# Designing a minibinder for an archaeal ATP-cone protein

The target was an ATP-cone domain-containing protein from a Candidatus Aenigmatarchaeota archaeon, possibly just one domain of it.

Target sequence: MMAEKVKKRSGKREKFSRHKLLHSIHHAMHMAGISDIALEERIAGDVMNRLKKKKLVDTEDIRKTVCYALRKDNHHRVCDYYELVWLHAKPVRIKGVIKRDGRKEKFSPEKLFKSVQKTFKLAGTQDGLKLQKAMQDILSIIGKKYKNEYVSAENMKEIVGYVLVKRKLYGVARRYIQYRYM

Starting minibinder sequence: SKEKKEELLEILKEAKKENPKNSKAIQKLIDYLENAKSDEEFNKAKVLILGIDLPDKSLDKVVKVMD

Here is the predicted structure of the unmutated complex.
């Protein structure tokens, strides 16, 4: 038993597909170097069970549920790759992020997505396709420029601001650039 | 475009007069924008402009010109 329909970023609705869910989890596991069909099926089953009472879910509900299930099962790296799969982005292979205090932490595509998404909301736009395209460009630049390196929070902020300007999202860019955190 | 570049420069020059505290930073940005030749340099200049501590009215004008 599963949710009946999925609301896509375009606003279109389609039938929920167990096969598409499994494929996306498999892809994330492959990016993490994991080959474990039983794990894929267990995670997909958990996700479908958690969503079964909803007639309509958006893709973000699916992402949040997949990431929750993966983190609960201690597969944090697969969750990070699932975020990239969900965004239709290429793998980002950087060493991590340097915080303002000099502390090094793991790169979280989800944290970056949430910060940009929040800024879209503050600017009064909920355009999921524009957000997805911006995220794809941001992640591509980070992955190319900082391959196997650390990226500072300030350099990440500069990349985000640049992509938003390049994509003519000036209201979003203004708010993001003036935001205190990246 | 050349027209948008000149409009942005006018806004920045006015902002320099009104904000002596930030005058040096605004002048550096005016210089950067005047010398920008590529789309990449123009986009970087726009990022720097949006990062300046200006009144919301000035930033609203900037955003409208950029559109």
């Amino acid at each position: 038993m599963m949710a009946e329909k999925v609301k896509k970023r375009s606003g279109k609705r389609e039938k929920f597909s167990r096969h598409k869910l499994l494929h996306s989890i498999h892809h994330a596991m492959h990016m993490a170097g994991i080959s474990d069909i039983a794990l894929e099926e267990r995670i997909a089953g958990d996700v479908m069970n958690r969503l079964k009472k909803k007639k309509l879910v958006d893709t973000e509900d699916i992402r949040k549920t997949v990431c929750y299930a993966l983190r609960k099962d201690n597969h944090h790296r697969v969750c990070d790759y699932y975020e990239l799969v969900w965004l239709h982005a290429k793998p980002v292979r950087i060493k991590g992020v340097i915080k303002r205090d000099g502390r090094k932490e793991k790169f979280s595509p989800e944290k970056l997505f949430k910060s940009v998404q929040k800024t879209f909301k503050l600017a009064g736009t909920q355009d999921g396709l524009k957000l997805q395209k911006a995220m794809q460009d941001i992640l591509s630049i980070i992955g190319k420029k900082y391959k196997n390196e650390y990226v500072s929070a300030e350099n990440m902020k500069e990349i985000v601001g640049y992509v938003l300007v390049k994509r003519k999202l000036y209201g979003v860019a203004r708010r993001y650039i003036q935001y205190r955190y990246m | 475009s050349k027209e948008k570049k000149e409009e942005l420069l006018e806004i920045l020059k006015e902002a320099k007069k009104e904000n002596p505290k930030n005058s040096k930073a605004i002048q550096k940005l005016i210089d950067y924008l005047e010398n920008a030749k590529s789309d990449e340099e123009f986009n970087k200049a726009k990022v720097l402009i949006l990062g300046i501590d200006l009144p919301d009215k000035s930033l609203d004008k900037v955003v409208k010109v950029m559109d």

All structures and effects on binding described here were computed, not measured.

## Helices 3 and 4 around target Y170 and R174

Round 1 tested L50E in binder helix 3. L50 had packed against target A173, R174 and I177, with a backbone hydrogen bond to Q178. I'd call this mutation a heavy loser for predicted binding. The variant could not be placed reliably on the target. A carboxylate is costly to bury, and it probably suited this largely nonpolar patch poorly, despite the nearby arginine. The starting design remained the parent.

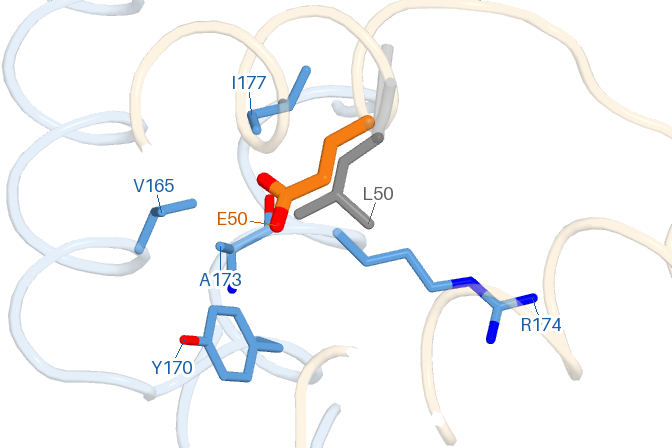
L50E laid onto the parent's pose near target A173, R174 and I177, with the old side chain in gray, the new one in orange and target residues in blue. Throughout, dashed lines are the polar contacts of just the one model drawn; the text goes by what most predictions agree on, which may be fewer bonds.

Round 2 tried V63Y in binder helix 4, where the valine only grazed target Y170, G171 and R174. In this variant, modelled binding was weaker than in the parent. The new ring lay against target Y170, which also gained contacts with binder L50 and M66. However, L50 left target I177, and binder D56 and D60 lost their salt bridges to R174. Accommodating the ring may have cost more than its packing returned.

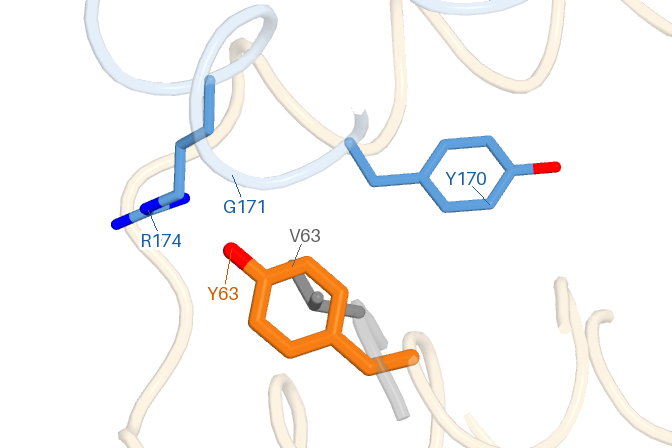
V63Y beside target Y170, G171 and R174.

Round 3 looked at M66V, near the end of helix 4, where the methionine had rested on target Y170. The predicted call was a sharp reduction in binding, and no dependable pose emerged. Methionine is long and flexible enough to settle over an aromatic ring, whereas the short, branched valine may have failed to reach it.

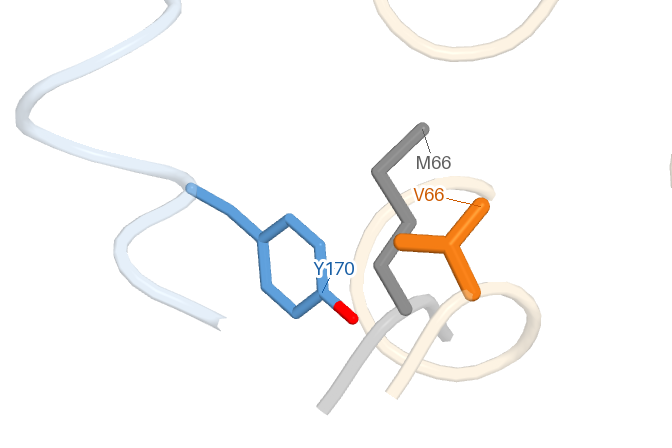
M66V with target Y170.

Round 4 introduced V63E, again replacing the valine that sat loosely by target Y170, G171 and R174. I'd count it a winner for predicted binding. The glutamate packed against Y170 and G171 and formed salt bridges with target R174 and R175, although binder L50 lost touch with I177. Its shape seemed well matched to the site, with a slim stem to pass the ring and a negative tip to meet the arginines. V63E was carried forward in the new parent.

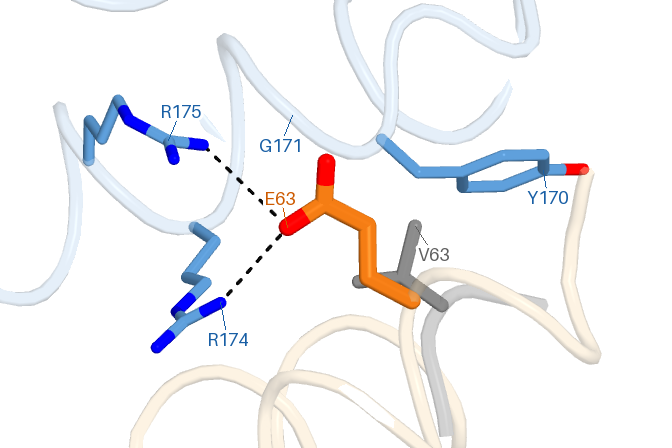
V63E among target Y170, G171, R174 and R175.

Round 5 made the mutation E63N, replacing the glutamate that lay on target Y170 and G171 and paired with R174 and R175. Binding was expected to be far weaker than in the parent. The asparagine offered only a hydrogen bond to R174. The pose shifted, bringing binder V47 onto target I177 and breaking the salt bridge from binder D60 to R174. Being both shorter and uncharged, asparagine apparently could not hold this part of the interface in place.

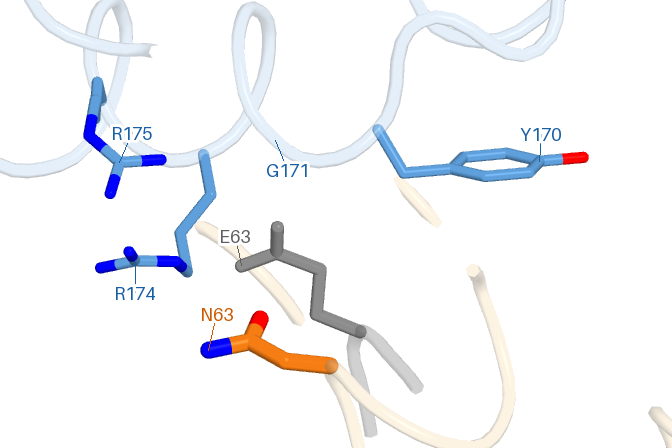
E63N near target Y170, G171, R174 and R175.

Round 6 examined K46R in helix 3. The binder's lysine had packed against target V165 and Y170 and hydrogen-bonded to Y170. The prediction was a large loss of binding, with no trustworthy arrangement of the complex. Since the positive charge was preserved, shape was the likelier problem: arginine's broad, flat end may not have fitted where the slender lysine did.

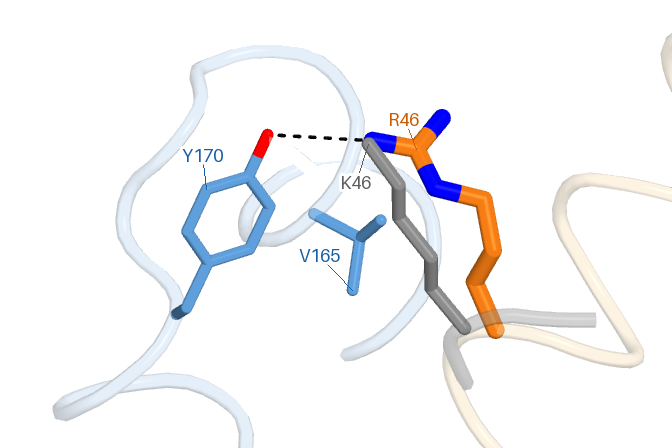
K46R next to target V165 and Y170.

## The Y162 patch and the target's arginines

Round 7 combined E40D/E63Q. Binder E40, in helix 3, had only brushed target Y162, while E63 packed on Y170 and G171 and bridged to R174 and R175. I'd call the pair neutral for predicted binding, and the parent was kept. D40 packed against Y162 and hydrogen-bonded to it. Q63 still lay on Y170 and made a hydrogen bond to R174 in place of the salt bridges.

Glutamine has the reach of glutamate, so the contrast with asparagine suggested that length mattered at position 63. It did not establish that the charge was dispensable, because a gain from D40 could have masked a loss.

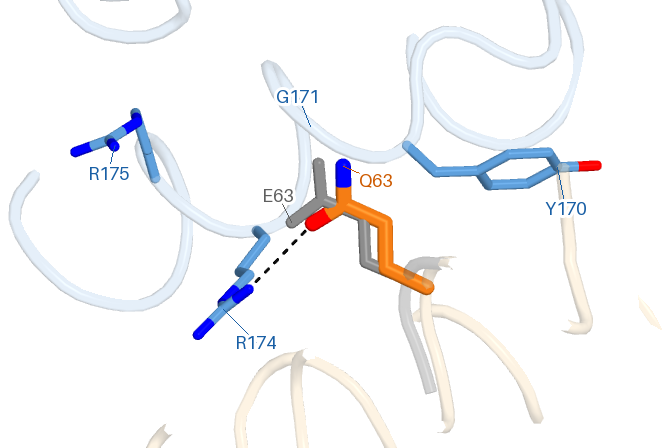
E63Q with target Y170, G171, R174 and R175.

Round 8 tested D56W in helix 4, where the binder's aspartate had formed a salt bridge with target R174. In this variant, computed binding was weaker than in the parent. The tryptophan made only glancing contact with R174. An indole can stack against arginine, but here it seemed to add bulk without finding a useful surface to cover.

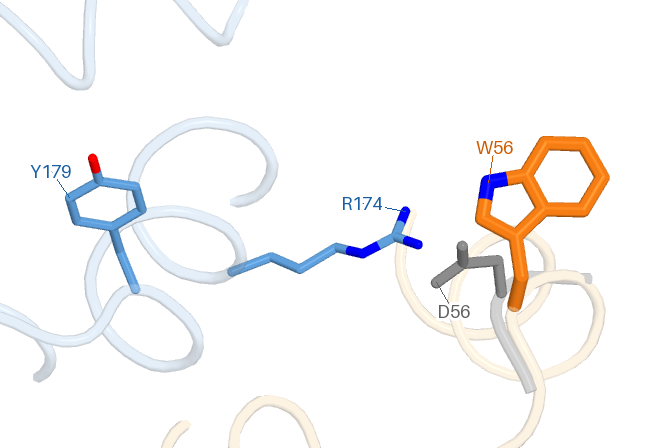
D56W near target R174 and Y179.

Round 9 looked at N43T/E63V. Binder N43, in helix 3, had packed against target Y162 and V165, and E63 had spanned Y170, G171, R174 and R175. The predicted call was reduced binding. T43 kept the asparagine's contacts and added target K166, while V63 fell back to a light touch and made no salt bridges. Undoing the gain of round 4 could have explained the result, leaving the threonine's own effect unknown.

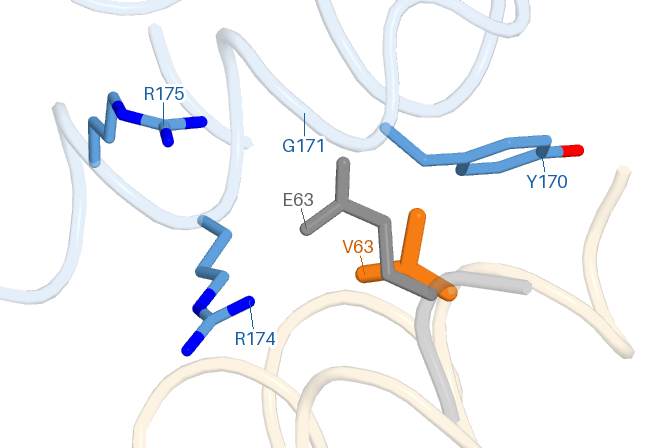
E63V beside target Y170, G171, R174 and R175.

Round 10 paired N43Q/V47I, a turn apart in helix 3, where both original residues had packed on target Y162 and V165. I'd rate this pair a clear loser, with a large drop in predicted binding. I47 retained the valine's contacts, but Q43 merely skimmed V165 and K166. Binder K44 also came away from target Y162, and E63 from Y170. Enlarging neighboring side chains may have crowded the helix against the target, though neither mutation could be blamed individually.

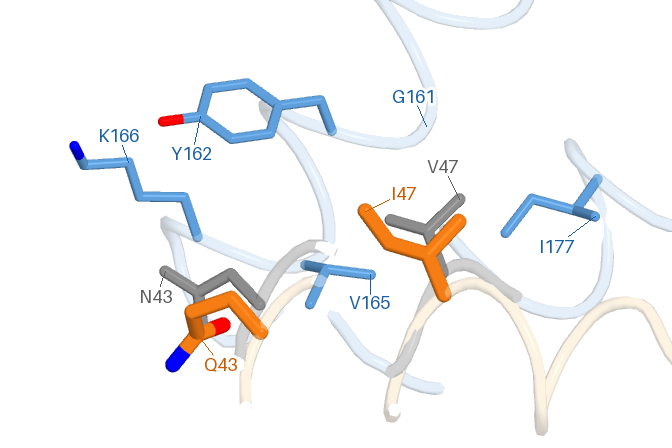
N43Q/V47I facing target Y162, V165, K166 and I177.

Round 11 tried N43I/L50Y. In the parent, binder N43 lay against target Y162 and V165, and L50 packed on R174 with its backbone bonded to Q178. Modelled binding was much weaker in this variant. I43 added contact with target K166, Y50 covered A173, R174 and I177, and binder V47 also reached I177. Meanwhile, binder K46 lost its packing and hydrogen bond with target Y170, and E63 slipped off the same ring. The bulky tyrosine may have pried the binder away from Y170, but the pair did not separate its effect from the isoleucine's.

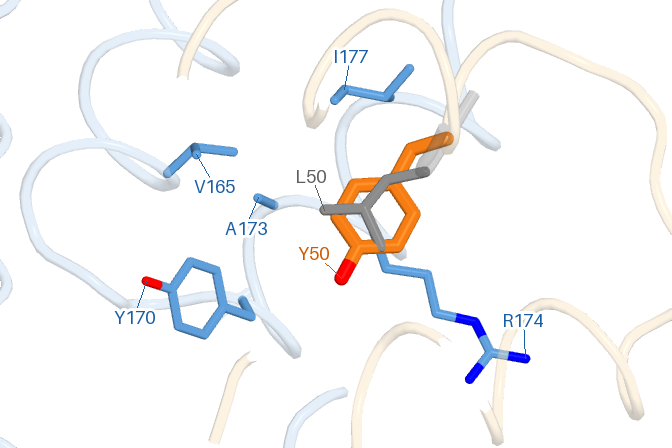
L50Y near target V165, Y170, A173, R174 and I177.

## Helix 4 and positions away from the target

Round 12 examined I11V/E63V. Binder I11, in helix 1, had no regular contact with the target, whereas E63 engaged Y170, G171, R174 and R175. The prediction was a decrease in binding. V11 stayed out of the interface too, and V63 again made only faint contact. Binder L50 regained its packing on target A173 and I177, evidently without making up the difference. As in round 9, losing the glutamate was the simplest explanation, although an effect of I11V on the binder's fold could not be excluded.

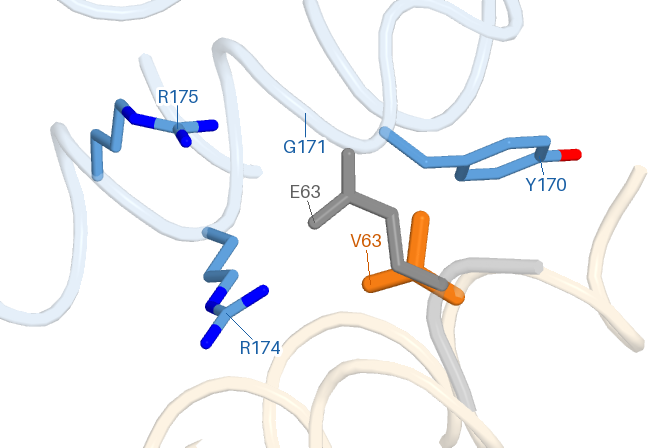
E63V with target Y170, G171, R174 and R175.

Round 13 tested D56T, replacing the binder aspartate that paired with target R174. I'd call it neutral for predicted binding, and it was not carried forward. The threonine scarcely reached R174, so this salt bridge appeared expendable, perhaps because binder D60 and E63 also served that arginine. The setback in round 8 therefore more likely came from tryptophan's size or hydrophobicity than from the missing charge.

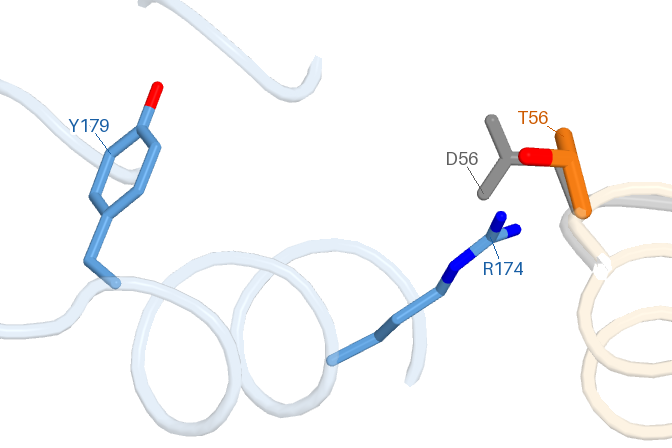
D56T near target R174 and Y179.

Round 14 combined N35G/N43I. Binder N35, in helix 2, made no consistent target contact, and N43 packed against target Y162 and V165. In this variant, predicted binding was stronger than in the parent. G35 remained clear of the target, while I43 packed on Y162, V165 and K166. Binder E40 gained a hydrogen bond to Y162, and K44 lost its contact there.

Isoleucine plausibly suited a surface made of an aromatic ring, a valine and a lysine's hydrocarbon stem. Still, the glycine could have helped indirectly, so the credit belonged to the pair. Both mutations joined V63E in the new parent.

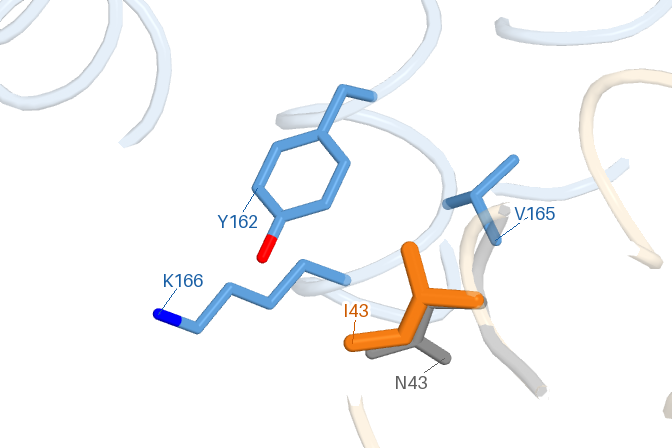
N43I against target Y162, V165 and K166.

## The surface around R174 and Q178

Round 15 looked at L59V in helix 4, where the binder's leucine had packed against target R174. The predicted call was a steep fall in binding. Valine still touched R174, and the backbone of binder M66 gained a hydrogen bond to target Y170. However, D56 and D60 lost their salt bridges to R174, and E63 lost its packing on Y170. Leucine may have held the arginine in position for its acidic partners, a job that the shorter, less helix-friendly valine did poorly.

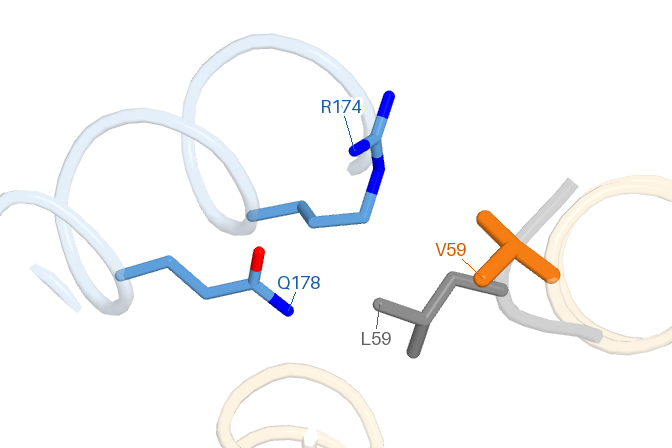
L59V beside target R174 and Q178.

Round 16 tried L50Y/I52Q. Binder L50 had packed on target R174, and both it and the loop residue I52 made backbone hydrogen bonds to Q178. I'd call this pair a loser by a wide margin in predicted binding. Y50 covered A173, R174 and I177, and binder V47 reached I177, but Q52 had no lasting target contact. Binder K46 lost its hydrogen bond to target Y170, and E63 came off Y170 and G171. The resemblance to round 11 cast suspicion on the tyrosine, although L50Y was never tested alone.

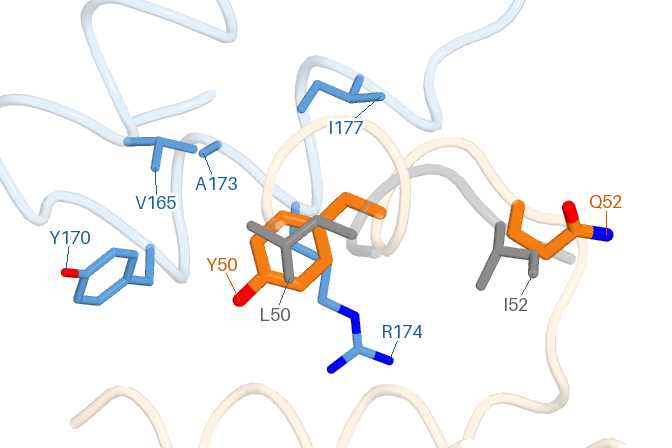
L50Y/I52Q near target V165, Y170, A173, R174 and I177.

## The whole interface

The best design overall came from round 14 and carried N35G/N43I/V63E. Its interface was modelled with confidence, and its predicted binding was far better than that of the starting design.

Final minibinder sequence: SKEKKEELLEILKEAKKENPKNSKAIQKLIDYLEGAKSDEEFIKAKVLILGIDLPDKSLDKVEKVMD

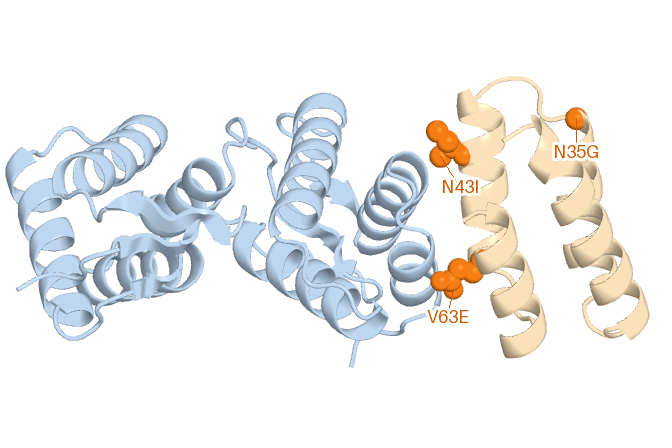
The final complex, with the target in pale blue, the binder in pale orange and the side chains that differ from the start as orange spheres.

The predictions favored a close nonpolar fit along binder helix 3. I43 covered target Y162, V165 and K166, flanked by V47 on V165 and E40 hydrogen-bonded to Y162. Position 46 preferred lysine to arginine for reaching target Y170. Leucine was favored at position 50, with its backbone and that of I52 bonded to target Q178.

In helix 4, the predictions favored L59 against target R174, M66 against Y170, and a long, polar side chain at 63, with glutamate best supported because it reached both R174 and R175. D60 supplied further charge pairing with R174, while position 56 tolerated a small neutral residue.

They disfavored a charge at 50, valine at 59 or 66, short side chains at 63, and large rings at 56, 63 and probably 50. Enlarging 43 and 47 together also fared badly. Added contacts generally did not pay when they disturbed the binder's hold on target Y170 or R174.